# Nanobody substitutions against a mycobacterial putative quinol monooxygenase

The chemical problem at this site was to cover a hydrophobic patch, spread over helices, a loop and a strand, while accommodating a glutamate and exposed backbone groups. Burying nonpolar surface is generally favorable, but burying polar groups without partners is costly. The target was a putative quinol monooxygenase from Mycobacterium sp., and the binder was a 126-residue nanobody. All structures and outcomes here were computed rather than measured, so experiments might disagree.

Target sequence: MAANNEVVLIAEATALPGKHDDLRHAFDILVRQTRAEEGVNAFILHEARDKPGHFMLYEVYRDQSAVEAHFATAHFGAIVKALAEFAEGGVPRLTYYTETGS

Starting nanobody: EVQLQASGGGLVQAGGSLRLSCAASGRTDSAKGMAWFRQAPGKEREFVTAIRWSDGSTSYTDSVKGRFTISRDNAKNTVYLEMNSLKPEDTAVYYCATTPIDYFQLFGQPDFYFYWGQGTQVTVSS

Structure prediction before any mutation:
């Protein structure tokens, strides 16, 4: 019970007009590279059904150290650059979640 | 792991000044950016200003430009927020925070800050 230090987060970004495919491609690369990281328990890309170009990543990390390790990778640096060019606002929105135990 | 201690809040009349301090301790060598955020009652937490530890580059939200100044003291692992020409809309709890992420583009995003102080209340009366 006390050993469950998993960090759950949702990352969201919306592509600029005409940049849906570019942003999707950058996310596809990110997903592939991130799944190779030891501390990543889930990393799943979604696109909103009613809002083309709106992407959501479901991310689960072993602990906070794994989150920080992910943000230190070269492939995270690459998605930061892609978001600046292809996403509304140039940054993602992150929301952290606590499991309710249900 | 980094511990942050924010101080310097208080009650001031509109037009007045305050200086906030945020002292960092622990594994401060992992801190790449330090920022101030604020939260007024019933509102979402908003970015105020940040400083990049390595080169001192700064960023400010538009509503505080020209009135607020962030600075650092490397020897004390401390950042300061000088607040001048205060307005009632500056009333909020001010939080300092630090991030291990050295991408300046992200310094305005609270979700990339992993270590937070407990906040200090700033109240500006009209």
């Amino acid at each position: 019970m006390a050993a469950n230090n998993e960090v759950v987060l949702i990352a969201e970004a919306t592509a600029l007009p005409g940049k849906h495919d570019d942003l999707r491609h950058a996310f596809d690369i990110l997903v592939r590279q991130t799944r190779a990281e030891e501390g990543v328990n889930a990393f799943i890309l979604h696109e909103a059904r009613d809002k083309p170009g709106h992407f959501m990543l479901y991310e689960v990390y072993r602990d906070q150290s794994a989150v920080e390790a992910h943000f230190a990778t070269a492939h995270f640096g690459a998605i930061v650059k892609a978001l600046a060019e292809f996403a509304e606002g140039g940054v993602p929105r992150l929301t952290y979640y606590t499991e309710t135990g249900s | 792991e980094v511990q942050l201690q924010a101080s310097g809040g208080g009650l001031v009349q509109a037009g007045g000044s305050l200086r906030l301090s945020c002292a960092a301790s622990g594994r401060t060598d992992s801190a790449k950016g330090m920022a101030w955020f604020r939260q007024a009652p019933g509102k979402e937490r908003e970015f105020v200003t940040a400083i990049r530890w390595s080169d001192g580059s700064t960023s400010y939200t538009d509503s505080v430009k020209g009135r607020f100044t962030i600075s650092r003291d490397n020897a004390k692992n401390t950042v300061y927020l000088e607040m001048n020409s205060l307005k009632p809309e500056d009333t909020a709890v001010y939080y300092c925070a630090t991030t291990p992420i050295d991408y300046f583009q992200l310094f305005g995003q609270p979700d990339f800050y992993f270590y937070w102080g407990q906040g200090t209340q700033v109240t500006v009366s009209s």

Numbering is sequential along each chain and follows no antibody scheme. The starting interface came entirely from CDR3. Binder I101, F112 and F114 gathered around target F71, while binder Y103, Q105, L106 and Q109 covered the region around target F76, V80 and V91. Binder Q105, D111 and Y115 supplied hydrogen bonds. Each design was made from the best so far, the incumbent, and compared with it.

1. Bearing L106V, the binder was predicted to bind less strongly. Leucine had rested against target F76 and V91, whereas the shorter valine touched V80 instead. Binder Q105 also lost its hydrogen bonds to the backbone of target V80 and G90. Despite some new packing elsewhere, leucine's reach seemed to matter for seating this stretch of the loop.

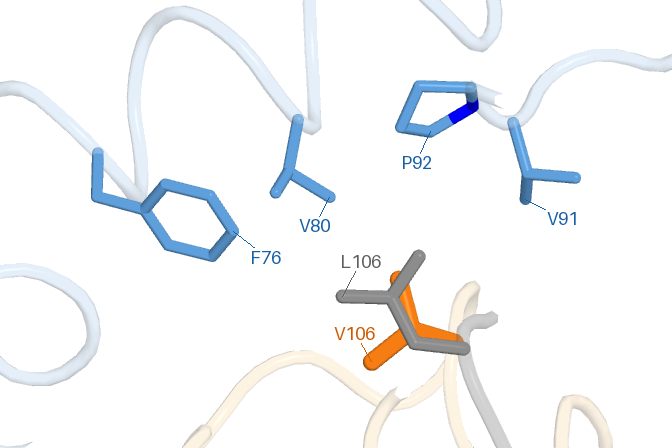
L106V, with the old side chain in gray, the new one in orange, and target F76, V80, V91 and P92 in blue. Here and below, any dashes link polar atoms that lie close in one sampled model; some don't hold up in repeat predictions, and the text doesn't count them.

2. For D111P/F114Y, the computed result was much weaker binding. Proline gave up aspartate's hydrogen bond to the target L94 backbone but packed against L94 and Y96. Tyrosine kept phenylalanine's contacts with target V67, E68 and F71, adding Q64 and a hydrogen bond to the E68 backbone. These contacts did not explain the drop, though proline's rigidity or the added hydroxyl may have carried a cost.

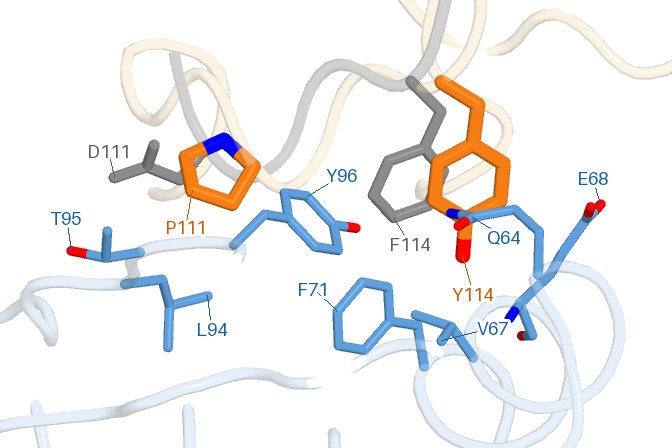
D111P/F114Y beside target Q64, V67, E68, F71, L94 and Y96.

3. My reading of the prediction was that I101L/F114H greatly weakened binding. Both original residues had touched target F71, and the variant could not be placed reliably. Altered branching and a more polar ring might each have disturbed that cluster.

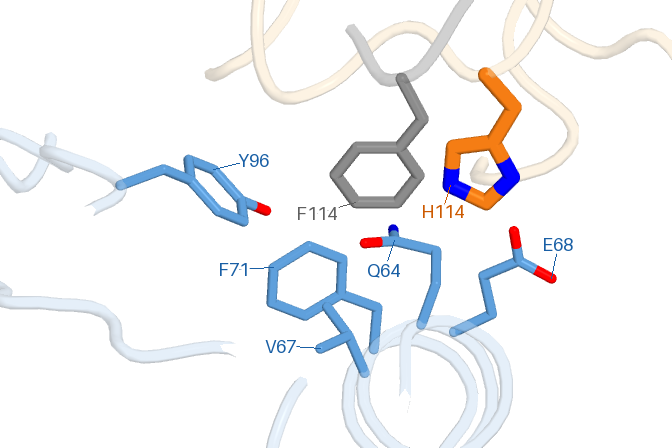
F114H with target Q64, V67, E68, F71 and Y96.

4. F114L came back with predicted affinity about level. Leucine retained the packing against target V67, E68 and F71 and made a backbone hydrogen bond to Q64, while binder R27 gained a salt bridge to target E68. An aliphatic side chain could apparently stand in for the ring, but the starting design remained the incumbent.

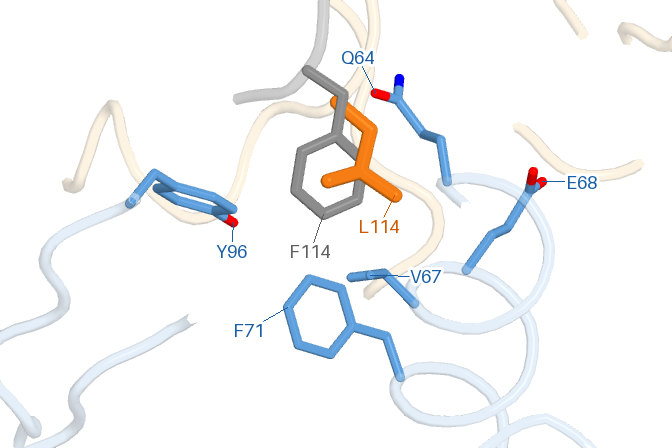
F114L among target Q64, V67, E68 and F71.

5. With F112Y/F114N, the binder was expected to bind far less strongly. F112 had nestled against target F71, P92 and L94, with F114 also touching F71. No dependable pose emerged, so I could only infer that added polarity suited this greasy surface poorly.

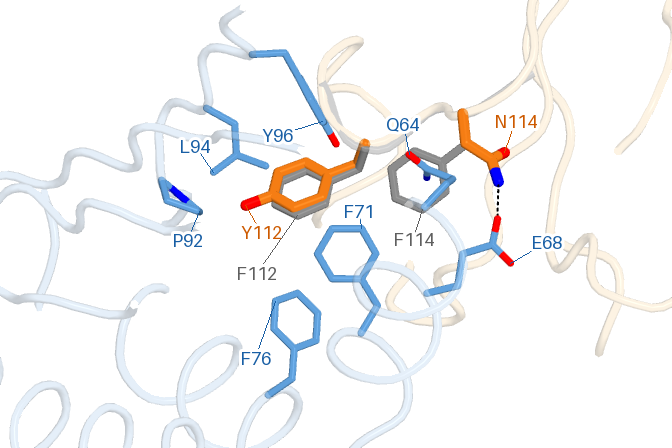
F112Y/F114N near target E68, F71, F76, P92 and L94.

6. The calculation for Y103T/F114W gave much weaker binding. Y103 had lain along target F76, G77 and V80. Threonine offered less surface there, and tryptophan needed more room near target F71, but without a trustworthy structure neither could be singled out.

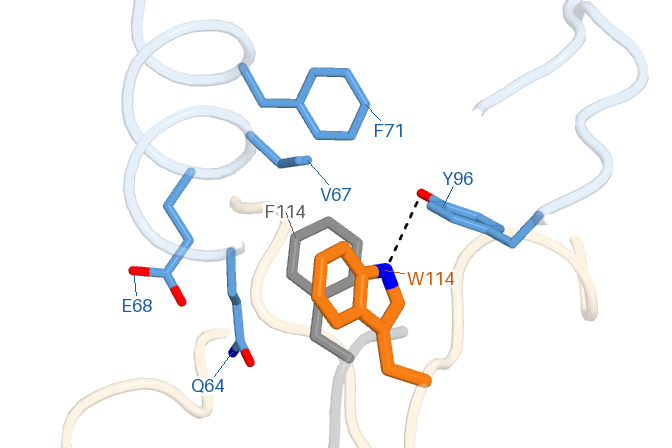
F114W alongside target Q64, V67, E68, F71 and Y96.

7. Going by the model, F112L/Y115E weakened binding sharply. Leucine kept target L94 but lost F71 and P92. Glutamate made no stable contact where tyrosine had hydrogen-bonded to target E68, and binder Q105 lost its bonds to the target backbone. Reduced packing and repulsion from E68 were both plausible causes.

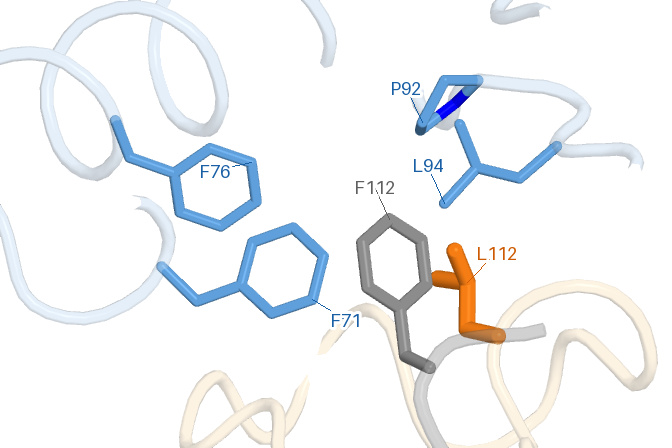
F112L with target F71, F76, P92 and L94.

8. Predicted affinity fell steeply for F112D/F114D. The model found no convincing placement. Both rings had packed against target F71, and burying carboxylates in their place would probably have carried a heavy desolvation penalty.

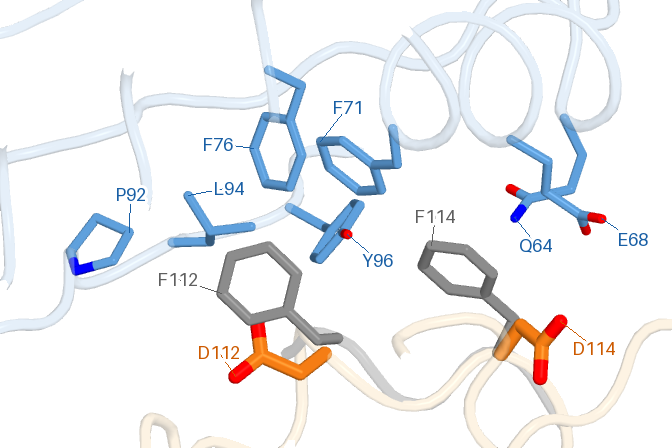
F112D/F114D laid onto the incumbent's pose, with target E68, F71, F76, P92 and L94.

9. Carrying Y103L/F114Y, the binder was modelled as binding far less strongly. Its pose was too uncertain to show what became of the contacts around target F76 and F71. F114Y had also appeared in design 2, which cast suspicion on the hydroxyl, although it was never tested alone.

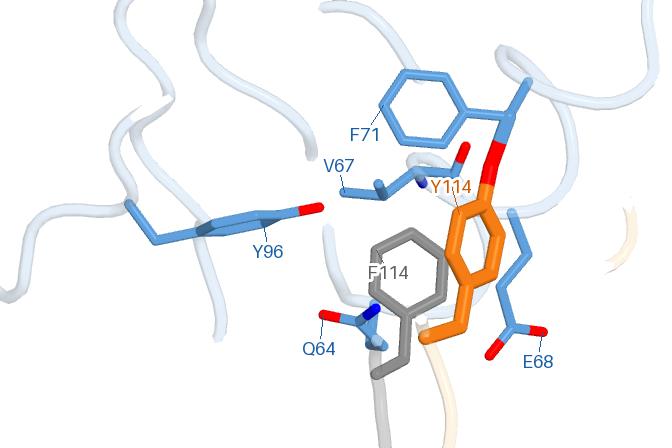
F114Y near target Q64, V67, E68, F71 and Y96.

10. Computed binding for P100S was essentially unaltered. Proline had leaned on target E68, while serine only grazed it, suggesting that this contact contributed little. The substitution was not kept.

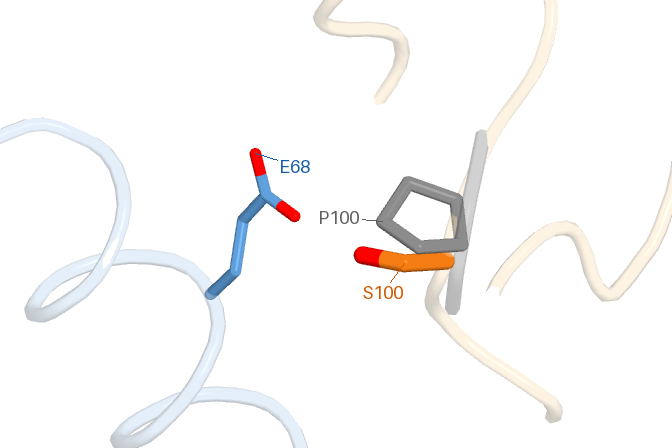
P100S beside target E68.

11. I took the prediction for I101P/L106V to mean much weaker binding. The original residues had covered target F71, F76 and V91, and the variant had no reliable pose. L106V had already hurt on its own, and proline may have compounded that by constraining the loop.

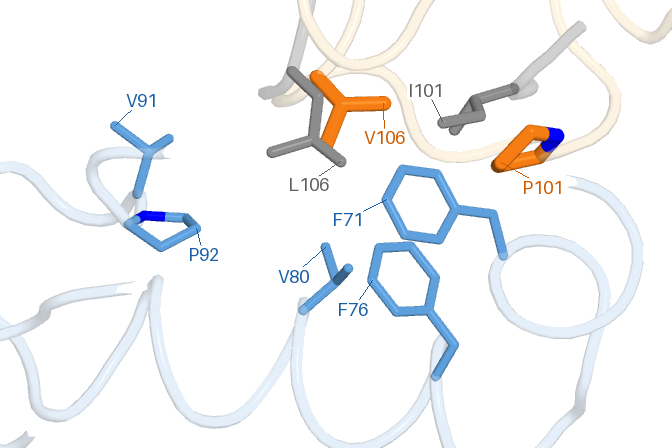
I101P/L106V with target F71, F76, V80, V91 and P92.

12. P100L left predicted affinity roughly flat. Leucine packed against target E68 just as proline had, so the extra hydrophobic bulk apparently found nothing more to cover. The starting design was still the incumbent.

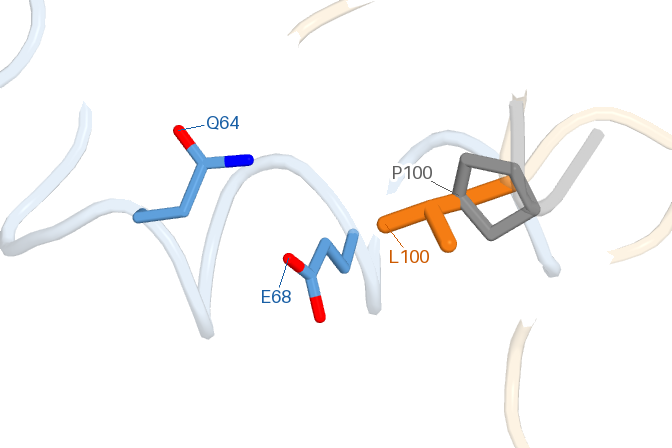
P100L next to target Q64 and E68.

13. Bearing I101V, the binder was predicted to bind more strongly, and this design became the incumbent. Valine kept the contact with target F71, while binder F114 gained contacts with target Q64 and Y96. Trimming one carbon may have let the neighboring side chains settle more closely.

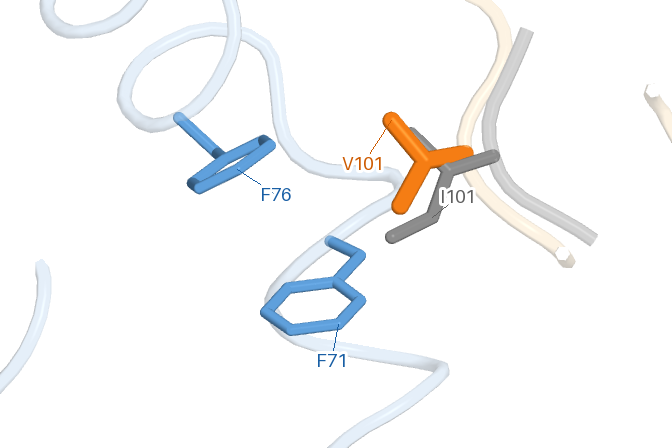
I101V with target F71 and F76.

14. Computed on the V101 background, F114L gave about the same binding and was not retained. Leucine held target Q64, V67 and E68 but lost F71 and Y96. Binder P100 picked up target F71, perhaps compensating.

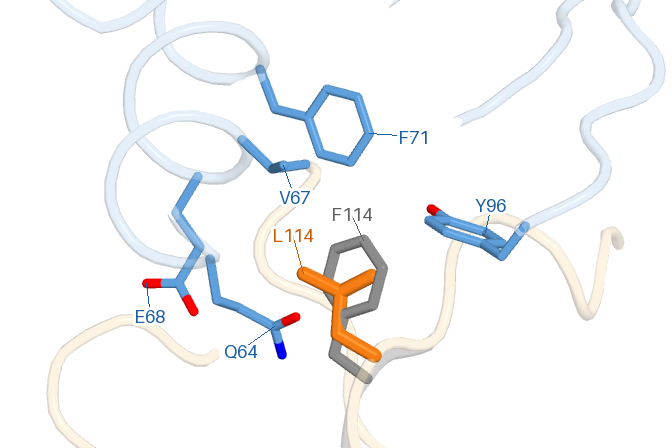
F114L beside target Q64, V67, E68, F71 and Y96.

15. Judging from the model, F112N weakened binding. In the incumbent, the ring touched target F71, F76, P92 and L94, and asparagine traded all of that for a hydrogen bond to Y96. The pose shifted, and binder Q105 lost its bonds to the target backbone. This single substitution was the clearest evidence that F112 served as an anchor.

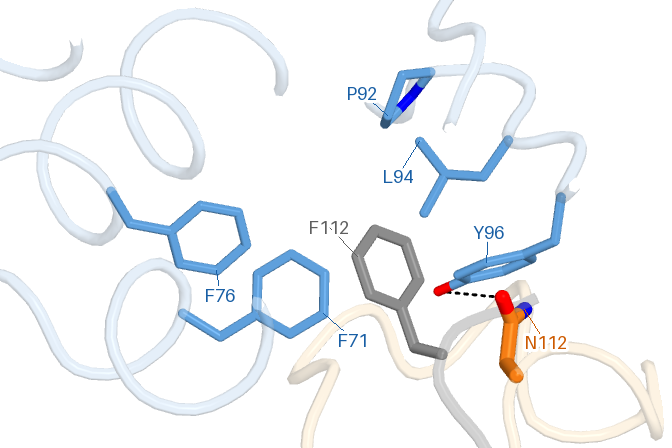
F112N among target F71, F76, P92, L94 and Y96.

16. Predicted affinity rose with Y103H/D111S, and both substitutions joined V101 in the incumbent. Histidine kept target F76 and V80 but let go of G77. Serine lost the hydrogen bond to the target L94 backbone, while preserving the L94 packing and the backbone bond to Y96. The contacts did not explain the gain. Removing a charge beside a hydrophobic residue might have helped, but neither substitution was isolated.

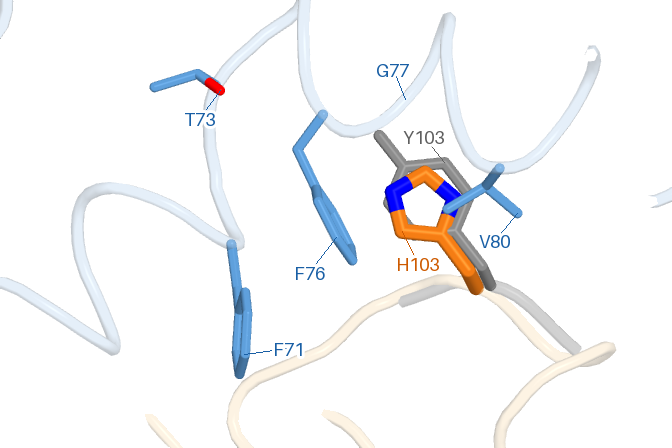
Y103H near target F71, T73, F76, G77 and V80.

17. With Q109L, the binder was expected to bind with about unchanged strength, and the incumbent stayed. Both side chains rested against target V91, so greater hydrophobicity seemed to add nothing.

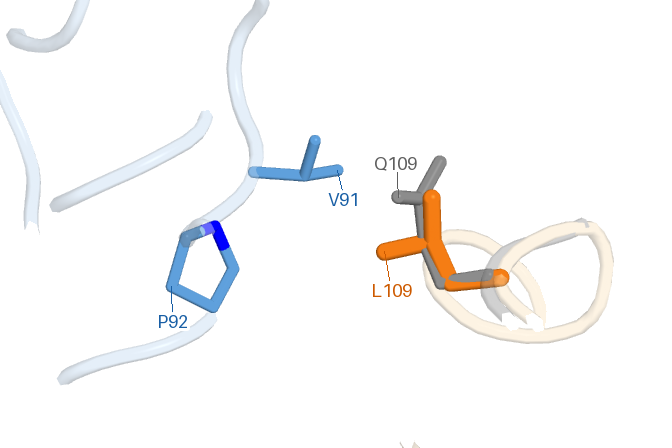
Q109L beside target V91 and P92.

The best design overall was I101V/Y103H/D111S. It was predicted to bind better than the start, with moderate confidence in its modelled interface.

Final nanobody: EVQLQASGGGLVQAGGSLRLSCAASGRTDSAKGMAWFRQAPGKEREFVTAIRWSDGSTSYTDSVKGRFTISRDNAKNTVYLEMNSLKPEDTAVYYCATTPVDHFQLFGQPSFYFYWGQGTQVTVSS

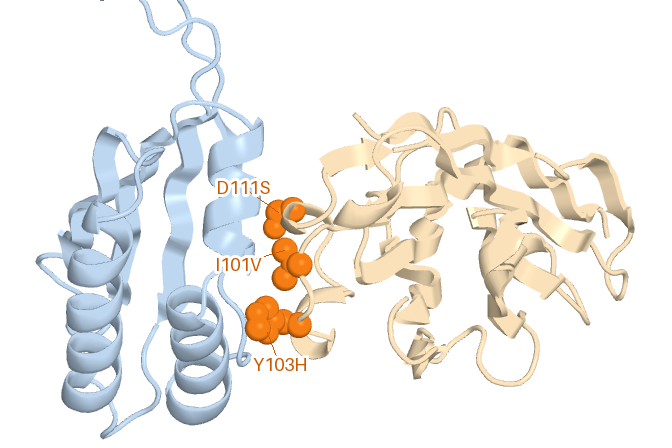
The final complex, with the target in pale blue, the binder in pale orange and the I101V/Y103H/D111S side chains as orange spheres.

For this target, the predictions favored a closely fitted hydrophobic CDR3. They preferred phenylalanine at binder position 112 against target F71, F76, P92 and L94, leucine at 106 reaching target F76 and V91, and a compact valine at 101 against target F71. Binder position 114 accepted phenylalanine or leucine. Histidine at 103 and serine at 111 were favored as a pair, while 100 and 109 tolerated the replacements tried.

The best design also kept hydrogen bonds from binder Q105 to the target G90 backbone, from the binder S111 backbone to target Y96, and from binder Y115 to target E68. The predictions argued most directly against shortening 106 or putting a small polar residue at 112. Designs with polar, charged or larger residues at 114, proline at 101 or 111, or glutamate at 115 also fared badly, though those warnings all came from paired substitutions.